The binder, a 72-residue helical miniprotein, covered a surface of the Lon N-terminal domain-containing protein from Actinomycetota that runs from a group of β-strands to neighboring helices and loops. Structures and outcomes were computed rather than measured, and every statement about binding rests on a prediction of interface quality.

Target sequence: MEKQEPVDNALPLPMFPLSSVLFPTTGVPLHIFEPRYIRLMDDLSNAPPHFGVVLITRGGEVGGANQRTDLGTMARITEKALVGDGRWLIFAIGEKRIRVRNWLPDDPYPLALVEEVVDEPFDGDPFERFKELEKKLRYSLLLQGEISLTKSISPNIGLSRDPQEALWQMCALAPVSIMDQQSLLATLDATRRADLLDQLLIEATTVLEAQLSL

Starting design: MDKEKKEELEEEIELLKLILEVFREMKEKYKKEIKKKGNFTLGDEIILRRFSEFLQELREELIELEEELKKE

Backbone model:
């Protein structure tokens, strides 16, 4: 029976579940060595070089079954190299947030029907608020660097002029848990995502200050 | 350590060195692209950090394998 809905944009997409969160506009280097994912790379040679990323919440990246989130990011492979005994080394950029509508049977890599998830645009110009978020982010990274020897961000680096990109990038740098990162990705309203990021940075700063006895 | 294990370890070390070189080249290619556009952003910083963190993990793995190879 045919539905009376608008054109369905759900597409079959190769999926690569990961133990980390990929935000739109950011990237991930990957070492592809499992036979099922080598087959994914072979299949992509005759198709658009895209795959979906979702967070693994239980289990691991290698081998058997795992539990996964249903909101993730479609990535585009921008660099690839075939090395050694048939392994691939790739770099991919997150482009679009996606929702998994249905998992399909593996063949042999994970497959899903996905649809793009788009935010509401910002009301007005958010960059005055983003200046305050950037200050909190930079402070939290400074504190984290005191504990873990990570680098701070150069003061000469500015925010992206695209407010959606700027917000994703600040989310990606935030020193918060993987589950907090997934919560940021899963917040469908960009203004509410900025609110969540603000709250998470305050919480992270409080924890980091306590660890440093400040 | 028996001969087969030693040969497997030496092969793994050589593969890891190759993997390191390839990702280092990808990072350098990206740095050149940043210079061409003339505008360095948080997005560029994030991408460079992803490369640096990944390369550091690979280097640490390489050190561990090389120390294992030296064991009596």
């Amino acid at each position: 029976m045919e539905k009376q809905e608008p054109v369905d944009n759900a597409l079959p997409l190769p999926m690569f579940p990961l133990s980390s969160v990929l935000f739109p506009t950011t990237g991930v280097p990957l070492h592809i060595f499992e036979p099922r994912y080598i087959r994914l790379m072979d299949d992509l040679s005759n198709a658009p070089p895209h795959f979906g990323v979702v967070l693994i919440t239980r289990g691991g990246e290698v081998g058997g079954a795992n539990q996964r989130t249903d909101l993730g990011t479609m990535a585009r492979i921008t660099e690839k190299a075939l090395v050694g005994d048939g392994r691939w080394l790739i770099f991919a950029i997150g482009e679009k947030r996606i929702r998994v509508r249905n998992w399909l049977p593996d063949d042999p890599y994970p497959l899903a029907l996905v649809e793009e998830v788009v935010d509401e645009p910002f009301d007005g110009d958010p960059f005055e608020r983003f200046k305050e978020l950037e200050k909190k982010l930079r402070y939290s990274l400074l504190l984290q660097g005191e504990i873990s020897l990570t680098k701070s961000i150069s003061p000469n680096i500015g925010l992206s002029r695209d407010p959606q990109e700027a917000l994703w990038q600040m989310c990606a740098l935030a020193p918060v848990s993987i589950m907090d990162q997934q919560s940021l990705l899963a917040t469908l309203d960009a203004t509410r995502r900025a609110d969540l990021l603000d709250q998470l940075l305050i919480e992270a700063t409080t924890v980091l200050e306590a660890q440093l006895s400040l | 350590m028996d001969k087969e294990k030693k040969e497997e370890l030496e092969e793994e070390i050589e593969l890891l060195k190759l993997i390191l070189e390839v990702f280092r080249e990808m990072k350098e290619k990206y740095k050149k692209e940043i210079k061409k556009k003339g505008n360095f952003t948080l997005g560029d910083e994030i991408i460079l950090r992803r490369f640096s963190e990944f390369l550091q993990e690979l280097r640490e793995e390489l050190i561990e394998l090389e120390e294992e190879l030296k064991k009596e």

Mutations were all in the binder. Each trial modified the running best, initially the starting design, and its mutations were kept only if the calculation favored them.

## Trial 1

Ile19Trp/Val22Phe was strongly disfavored by the calculation. In the binder's first helix, Trp19 kept isoleucine's contacts with target His31 and Leu89, while Phe22 reached beyond Leu89 to Lys80 and Ala81. Binder Leu15 and Met26 lost contacts, however, suggesting that the added rings crowded their neighbors.

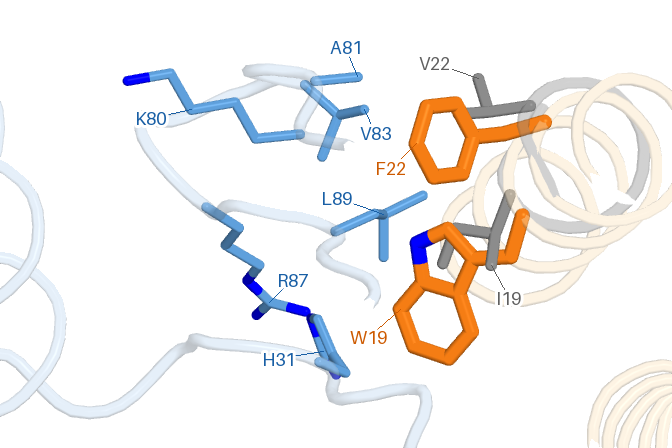
Ile19Trp/Val22Phe near target His31, Lys80, Ala81 and Leu89, with old side chains gray, new ones orange and target residues blue. The close-ups each come from a single predicted structure, whose polar contacts are dashed; the text follows the consensus of the predictions, so the two can differ.

## Trial 2

The calculation also strongly disfavored Ile47Leu/Arg49Glu, in the second helix. Leu47 stayed against target Phe91 but exchanged Ile93 for Thr26. Arg49 had hydrogen-bonded to the backbone of target Lys151 and leaned on Leu173, whereas the shorter, acidic Glu49 found no lasting partner, a plausible part of the penalty.

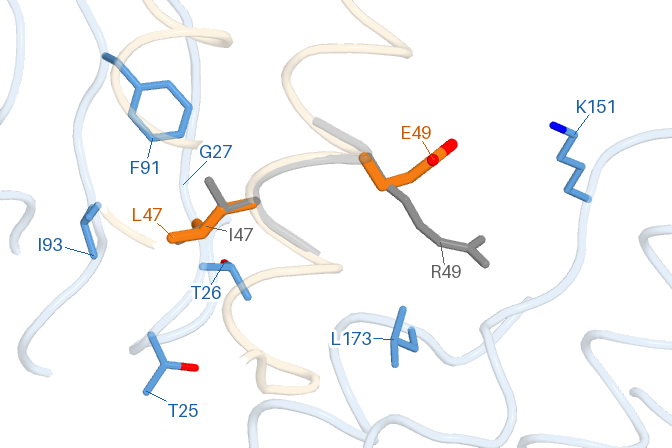
Ile47Leu/Arg49Glu with target Thr26, Phe91, Ile93, Lys151 and Leu173.

## Trial 3

Met26Gln/Phe54Tyr was disfavored by a wide margin. Met26, in the first helix, had rested against target Glu79, Lys80 and Leu89; Gln26 replaced this packing with a hydrogen bond to the Leu89 backbone, possibly a poor exchange. Tyr54, in the second helix, still met target Pro29, although its hydroxyl may have carried a cost.

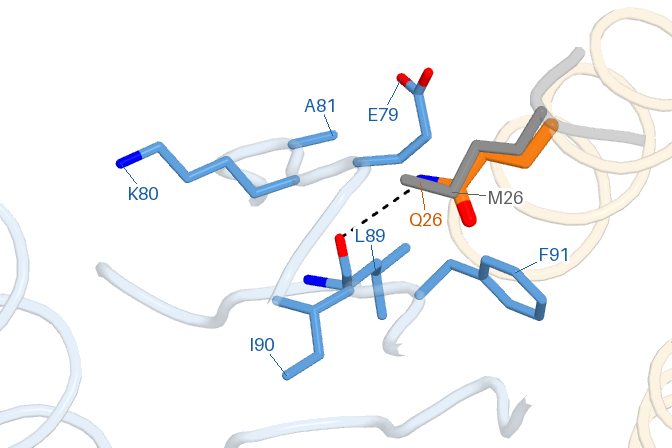
Met26Gln with target Glu79, Lys80 and Leu89.

## Trial 4

Ile19Asp/Phe51Trp was plainly disfavored. Asp19 gave up target His31, kept Leu89 and formed a salt bridge with Arg87, which lost its contact with binder Leu15. In the second helix, Trp51 added target Pro29 to the existing Phe91 contact. A charge beside nonpolar Leu89 or the larger ring may have outweighed these gains.

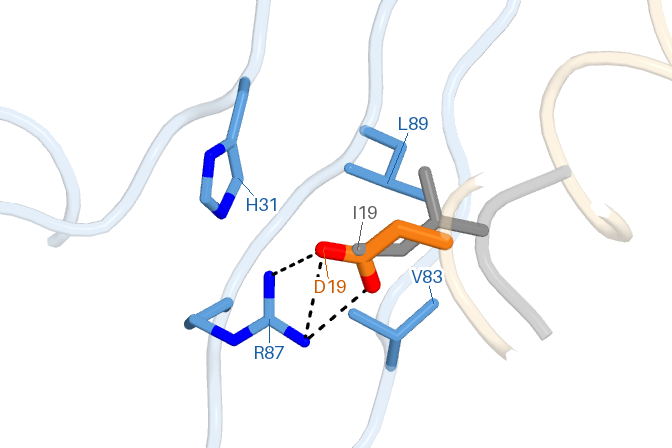
Ile19Asp with target His31, Arg87 and Leu89.

## Trial 5

Leu15Phe/Phe40His was likewise disfavored by the calculation. Phe15, in the first helix, touched target Val83 as well as Arg87, and His40, in the loop between the helices, remained against target Ile157. The contacts did not explain the outcome, though histidine is a more polar partner for isoleucine.

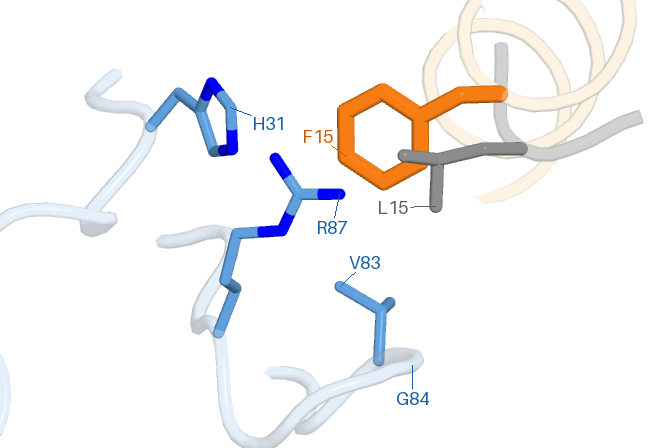
Leu15Phe with target Val83 and Arg87.

## Trial 6

For Leu15Gln/Ile47Val, the calculation was strongly unfavorable. Leu15 had lain against target Arg87, but Gln15 only grazed Val83, Gly84 and Arg87. The shorter Val47 retained target Phe91 and lost Ile93. Thinner nonpolar packing at either site may have been responsible, despite new contacts elsewhere.

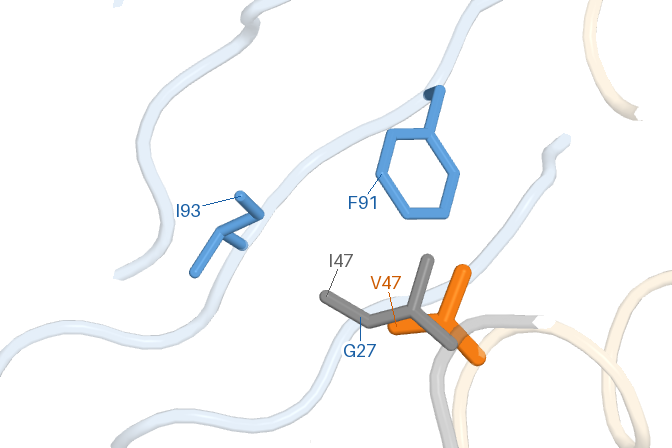
Ile47Val with target Gly27, Phe91 and Ile93.

## Trial 7

Glu45Tyr/Phe54Ile was favored by the calculation and became the running best. In the second helix, Glu45 had scarcely reached target Ile157, whereas Tyr45 lay against Ile153, Ile157 and Leu173, partly taking over from binder Leu42. An aromatic ring probably suited this nonpolar patch better than a carboxylate.

Ile54 preserved the contact with target Pro29. Elsewhere, binder Phe23 gained target Leu30 and His31, and Phe40 formed a backbone hydrogen bond with target Gly158. Neither mutation was tested alone.

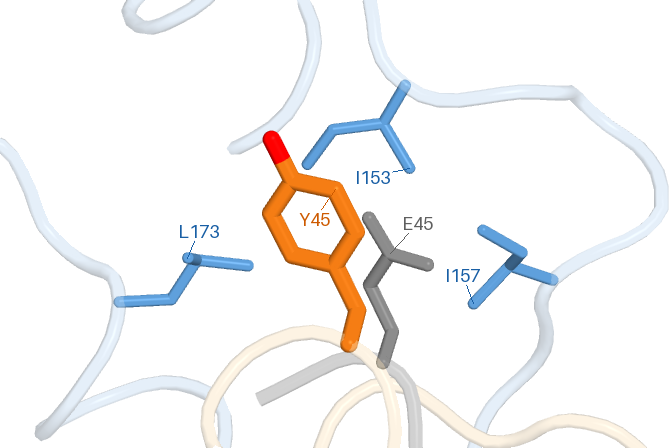
Glu45Tyr with target Ile153, Ile157 and Leu173.

## Trial 8

Phe23Leu/Ile47Phe was heavily disfavored relative to the new running best. Phe23, in the first helix, had spanned target Pro29, Leu30, His31 and Leu89, of which Leu23 kept only Leu89. Phe47 added target Val28 and Pro29 to Gly27 and Phe91, but this apparently did not compensate, and the backbone bond from binder Phe40 disappeared.

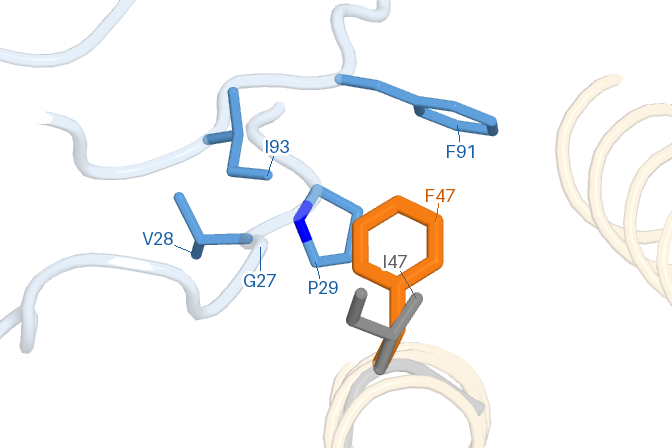
Ile47Phe with target Gly27, Val28, Pro29 and Phe91.

## Trial 9

The calculation strongly disfavored Phe23Met/Tyr45Trp. Met23 held target Pro29 and Leu89 but lost Leu30 and His31, while Trp45 touched the same residues as tyrosine. Hydrogen bonds from binder Gly43 to target Gln169 and binder Arg50 to target Thr26 were also lost. Together with trial 8, this suggested a preference for phenylalanine at position 23.

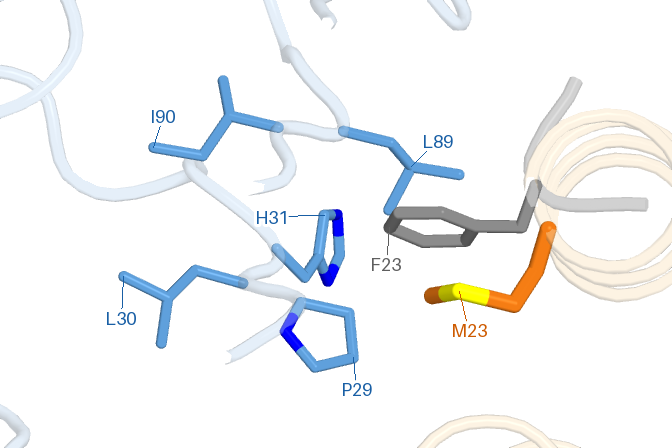
Phe23Met with target Pro29, Leu30, His31 and Leu89.

## Trial 10

Leu42Met/Ile47Thr was favored and replaced the running best, carrying Tyr45 and Ile54 forward. At the start of the second helix, Leu42 had touched target Leu173 and made a backbone hydrogen bond with Gly158. The longer, flexible Met42 kept both and extended to Glu134, Leu137, Leu159 and Gln169.

Thr47 retained isoleucine's contacts with target Gly27 and Phe91 and added a hydrogen bond to the Gly27 backbone, which a hydrocarbon side chain cannot supply. Binder Arg50 also gained target Val21 and Val28. Either mutation could have produced the improvement.

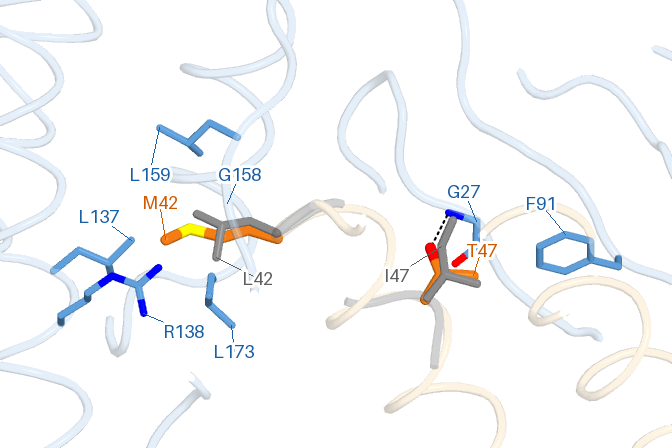
Leu42Met/Ile47Thr with target Gly27, Phe91, Leu137, Gly158, Leu159 and Leu173.

## Trial 11

Met26Trp/Lys31Glu was neither favored nor disfavored. Trp26 added target Ala81 and Phe91 to methionine's contacts with Glu79, Lys80, Leu89 and Ile90. Binder position 31, also in the first helix, had no persistent target contact with either charge. Broader coverage thus brought no net predicted gain.

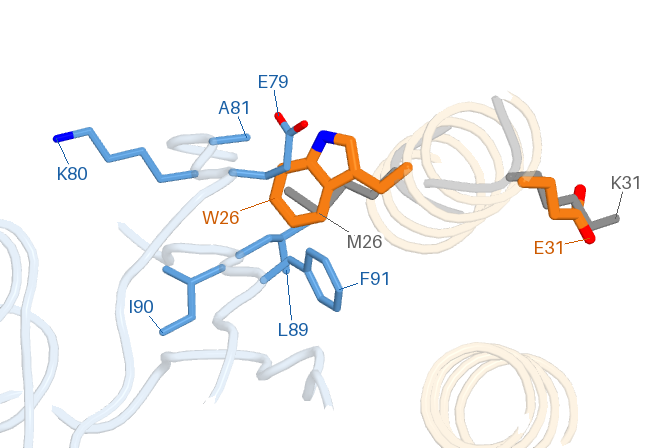
Met26Trp/Lys31Glu with target Glu79, Lys80, Ala81, Leu89, Ile90 and Phe91.

## Trial 12

The calculation was indifferent to Ile19Asn/Arg50Asn. Asn19, like isoleucine in this design, touched only target Leu89. In the second helix, Arg50 had hydrogen-bonded to target Thr26 and the backbones of Val21 and Gly27, and rested on Val28. Asn50 kept just the Gly27 bond, suggesting that the other interactions were dispensable.

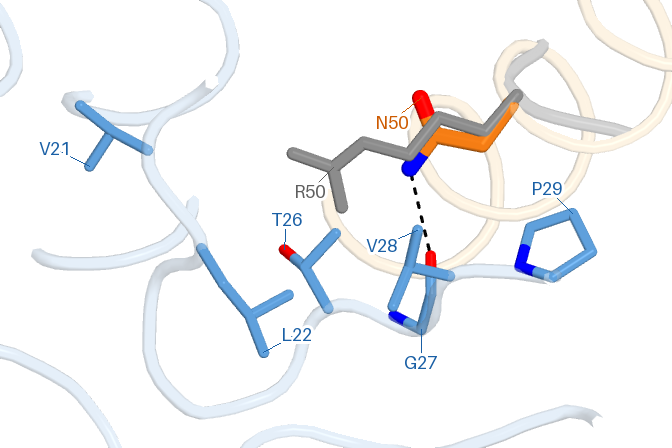
Arg50Asn with target Val21, Thr26, Gly27 and Val28.

## Trial 13

Met26Trp/Arg50Asn left the outcome about the same. Trp26 again spread onto target Ala81 and Phe91, and Asn50 again retained only the Gly27 backbone bond. Given the preceding trials, tolerance of each mutation seemed likelier than a gain cancelling a loss.

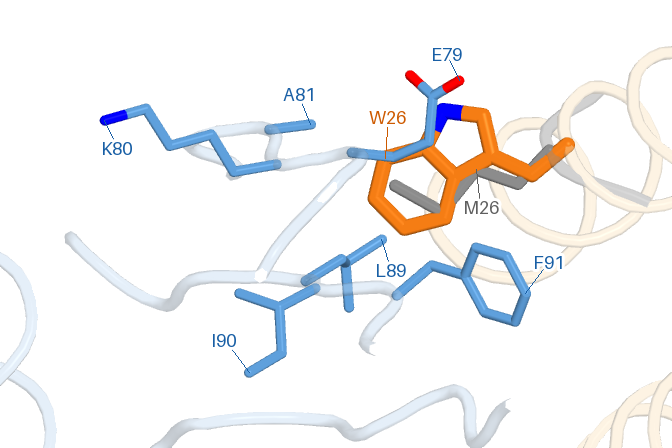
Met26Trp with target Lys80, Ala81, Leu89 and Phe91.

## Trial 14

With Ile19Asn/Met26Trp, the calculation showed no clear preference. Asn19 stayed beside target Leu89 and Trp26 made its wider contacts, while binder Phe23 slipped from target Leu30 and His31. Those contacts alone therefore seemed insufficient to explain the apparent value of Phe23.

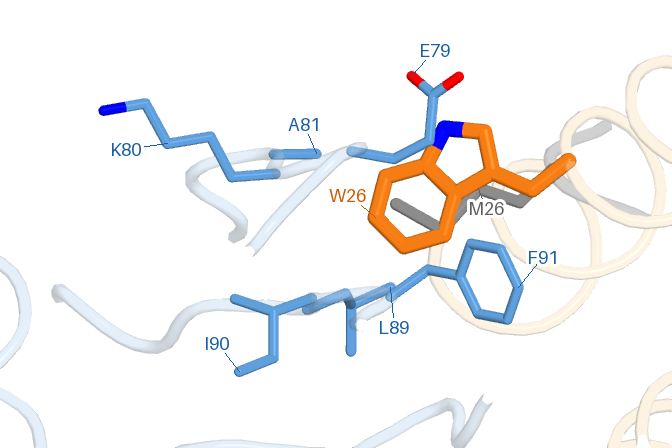
Met26Trp with target Glu79, Ala81, Ile90 and Phe91.

## Trial 15

Leu15Trp/Met42Ile was plainly disfavored. Trp15 touched target Val83 and Arg87, as leucine did in the running best. The shorter, β-branched Ile42 kept target Gln169, Leu173 and the Gly158 backbone bond but lost Glu134, Leu137 and Leu159. Reduced reach was a plausible cause, although the bulk of Trp15 could have contributed.

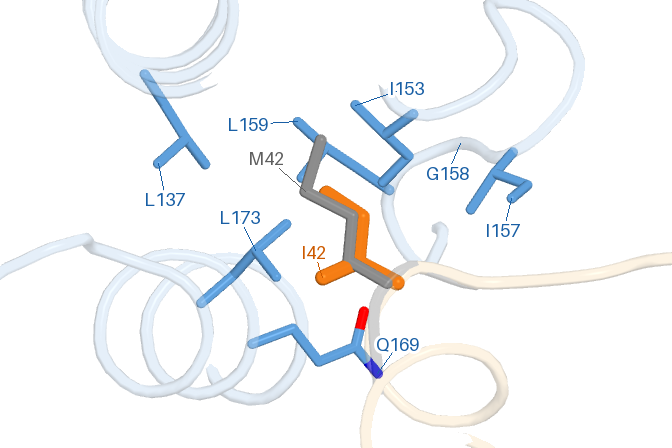
Met42Ile with target Leu137, Gly158, Leu159, Gln169 and Leu173.

## The resulting design and the target's preferences

The best design overall came from trial 10 and carried Leu42Met/Glu45Tyr/Ile47Thr/Phe54Ile. It was favored over the starting design, and its interface was predicted with confidence.

Final design: MDKEKKEELEEEIELLKLILEVFREMKEKYKKEIKKKGNFTMGDYITLRRFSEILQELREELIELEEELKKE

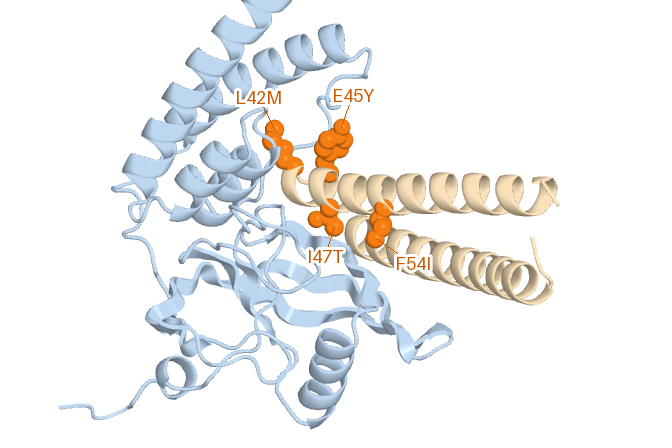
The final complex, with the target pale blue, the binder pale orange and side chains that differ from the start as orange spheres.

Because mutations came in pairs, preferences at single positions remain inferences. On the target's helices and loops, the predictions favored nonpolar coverage: a long, flexible methionine at binder position 42 reaching target Leu137 and Leu159, and tyrosine at 45 over target Ile153, Ile157 and Leu173. On the strands, they favored phenylalanine at binder position 23 against target Pro29 and Leu89, a small hydrogen-bonding threonine at 47 beside target Gly27, and isoleucine at 54 against Pro29. Binder position 26 accepted methionine or tryptophan, and 19 and 50 tolerated asparagine.

The predictions argued against replacing binder Leu15 or Phe23, shortening Met42, enlarging positions 19 and 22 together, or introducing glutamine at 26 or acidic residues at 19 or 49. Additional contacts alone did not reliably improve predicted binding.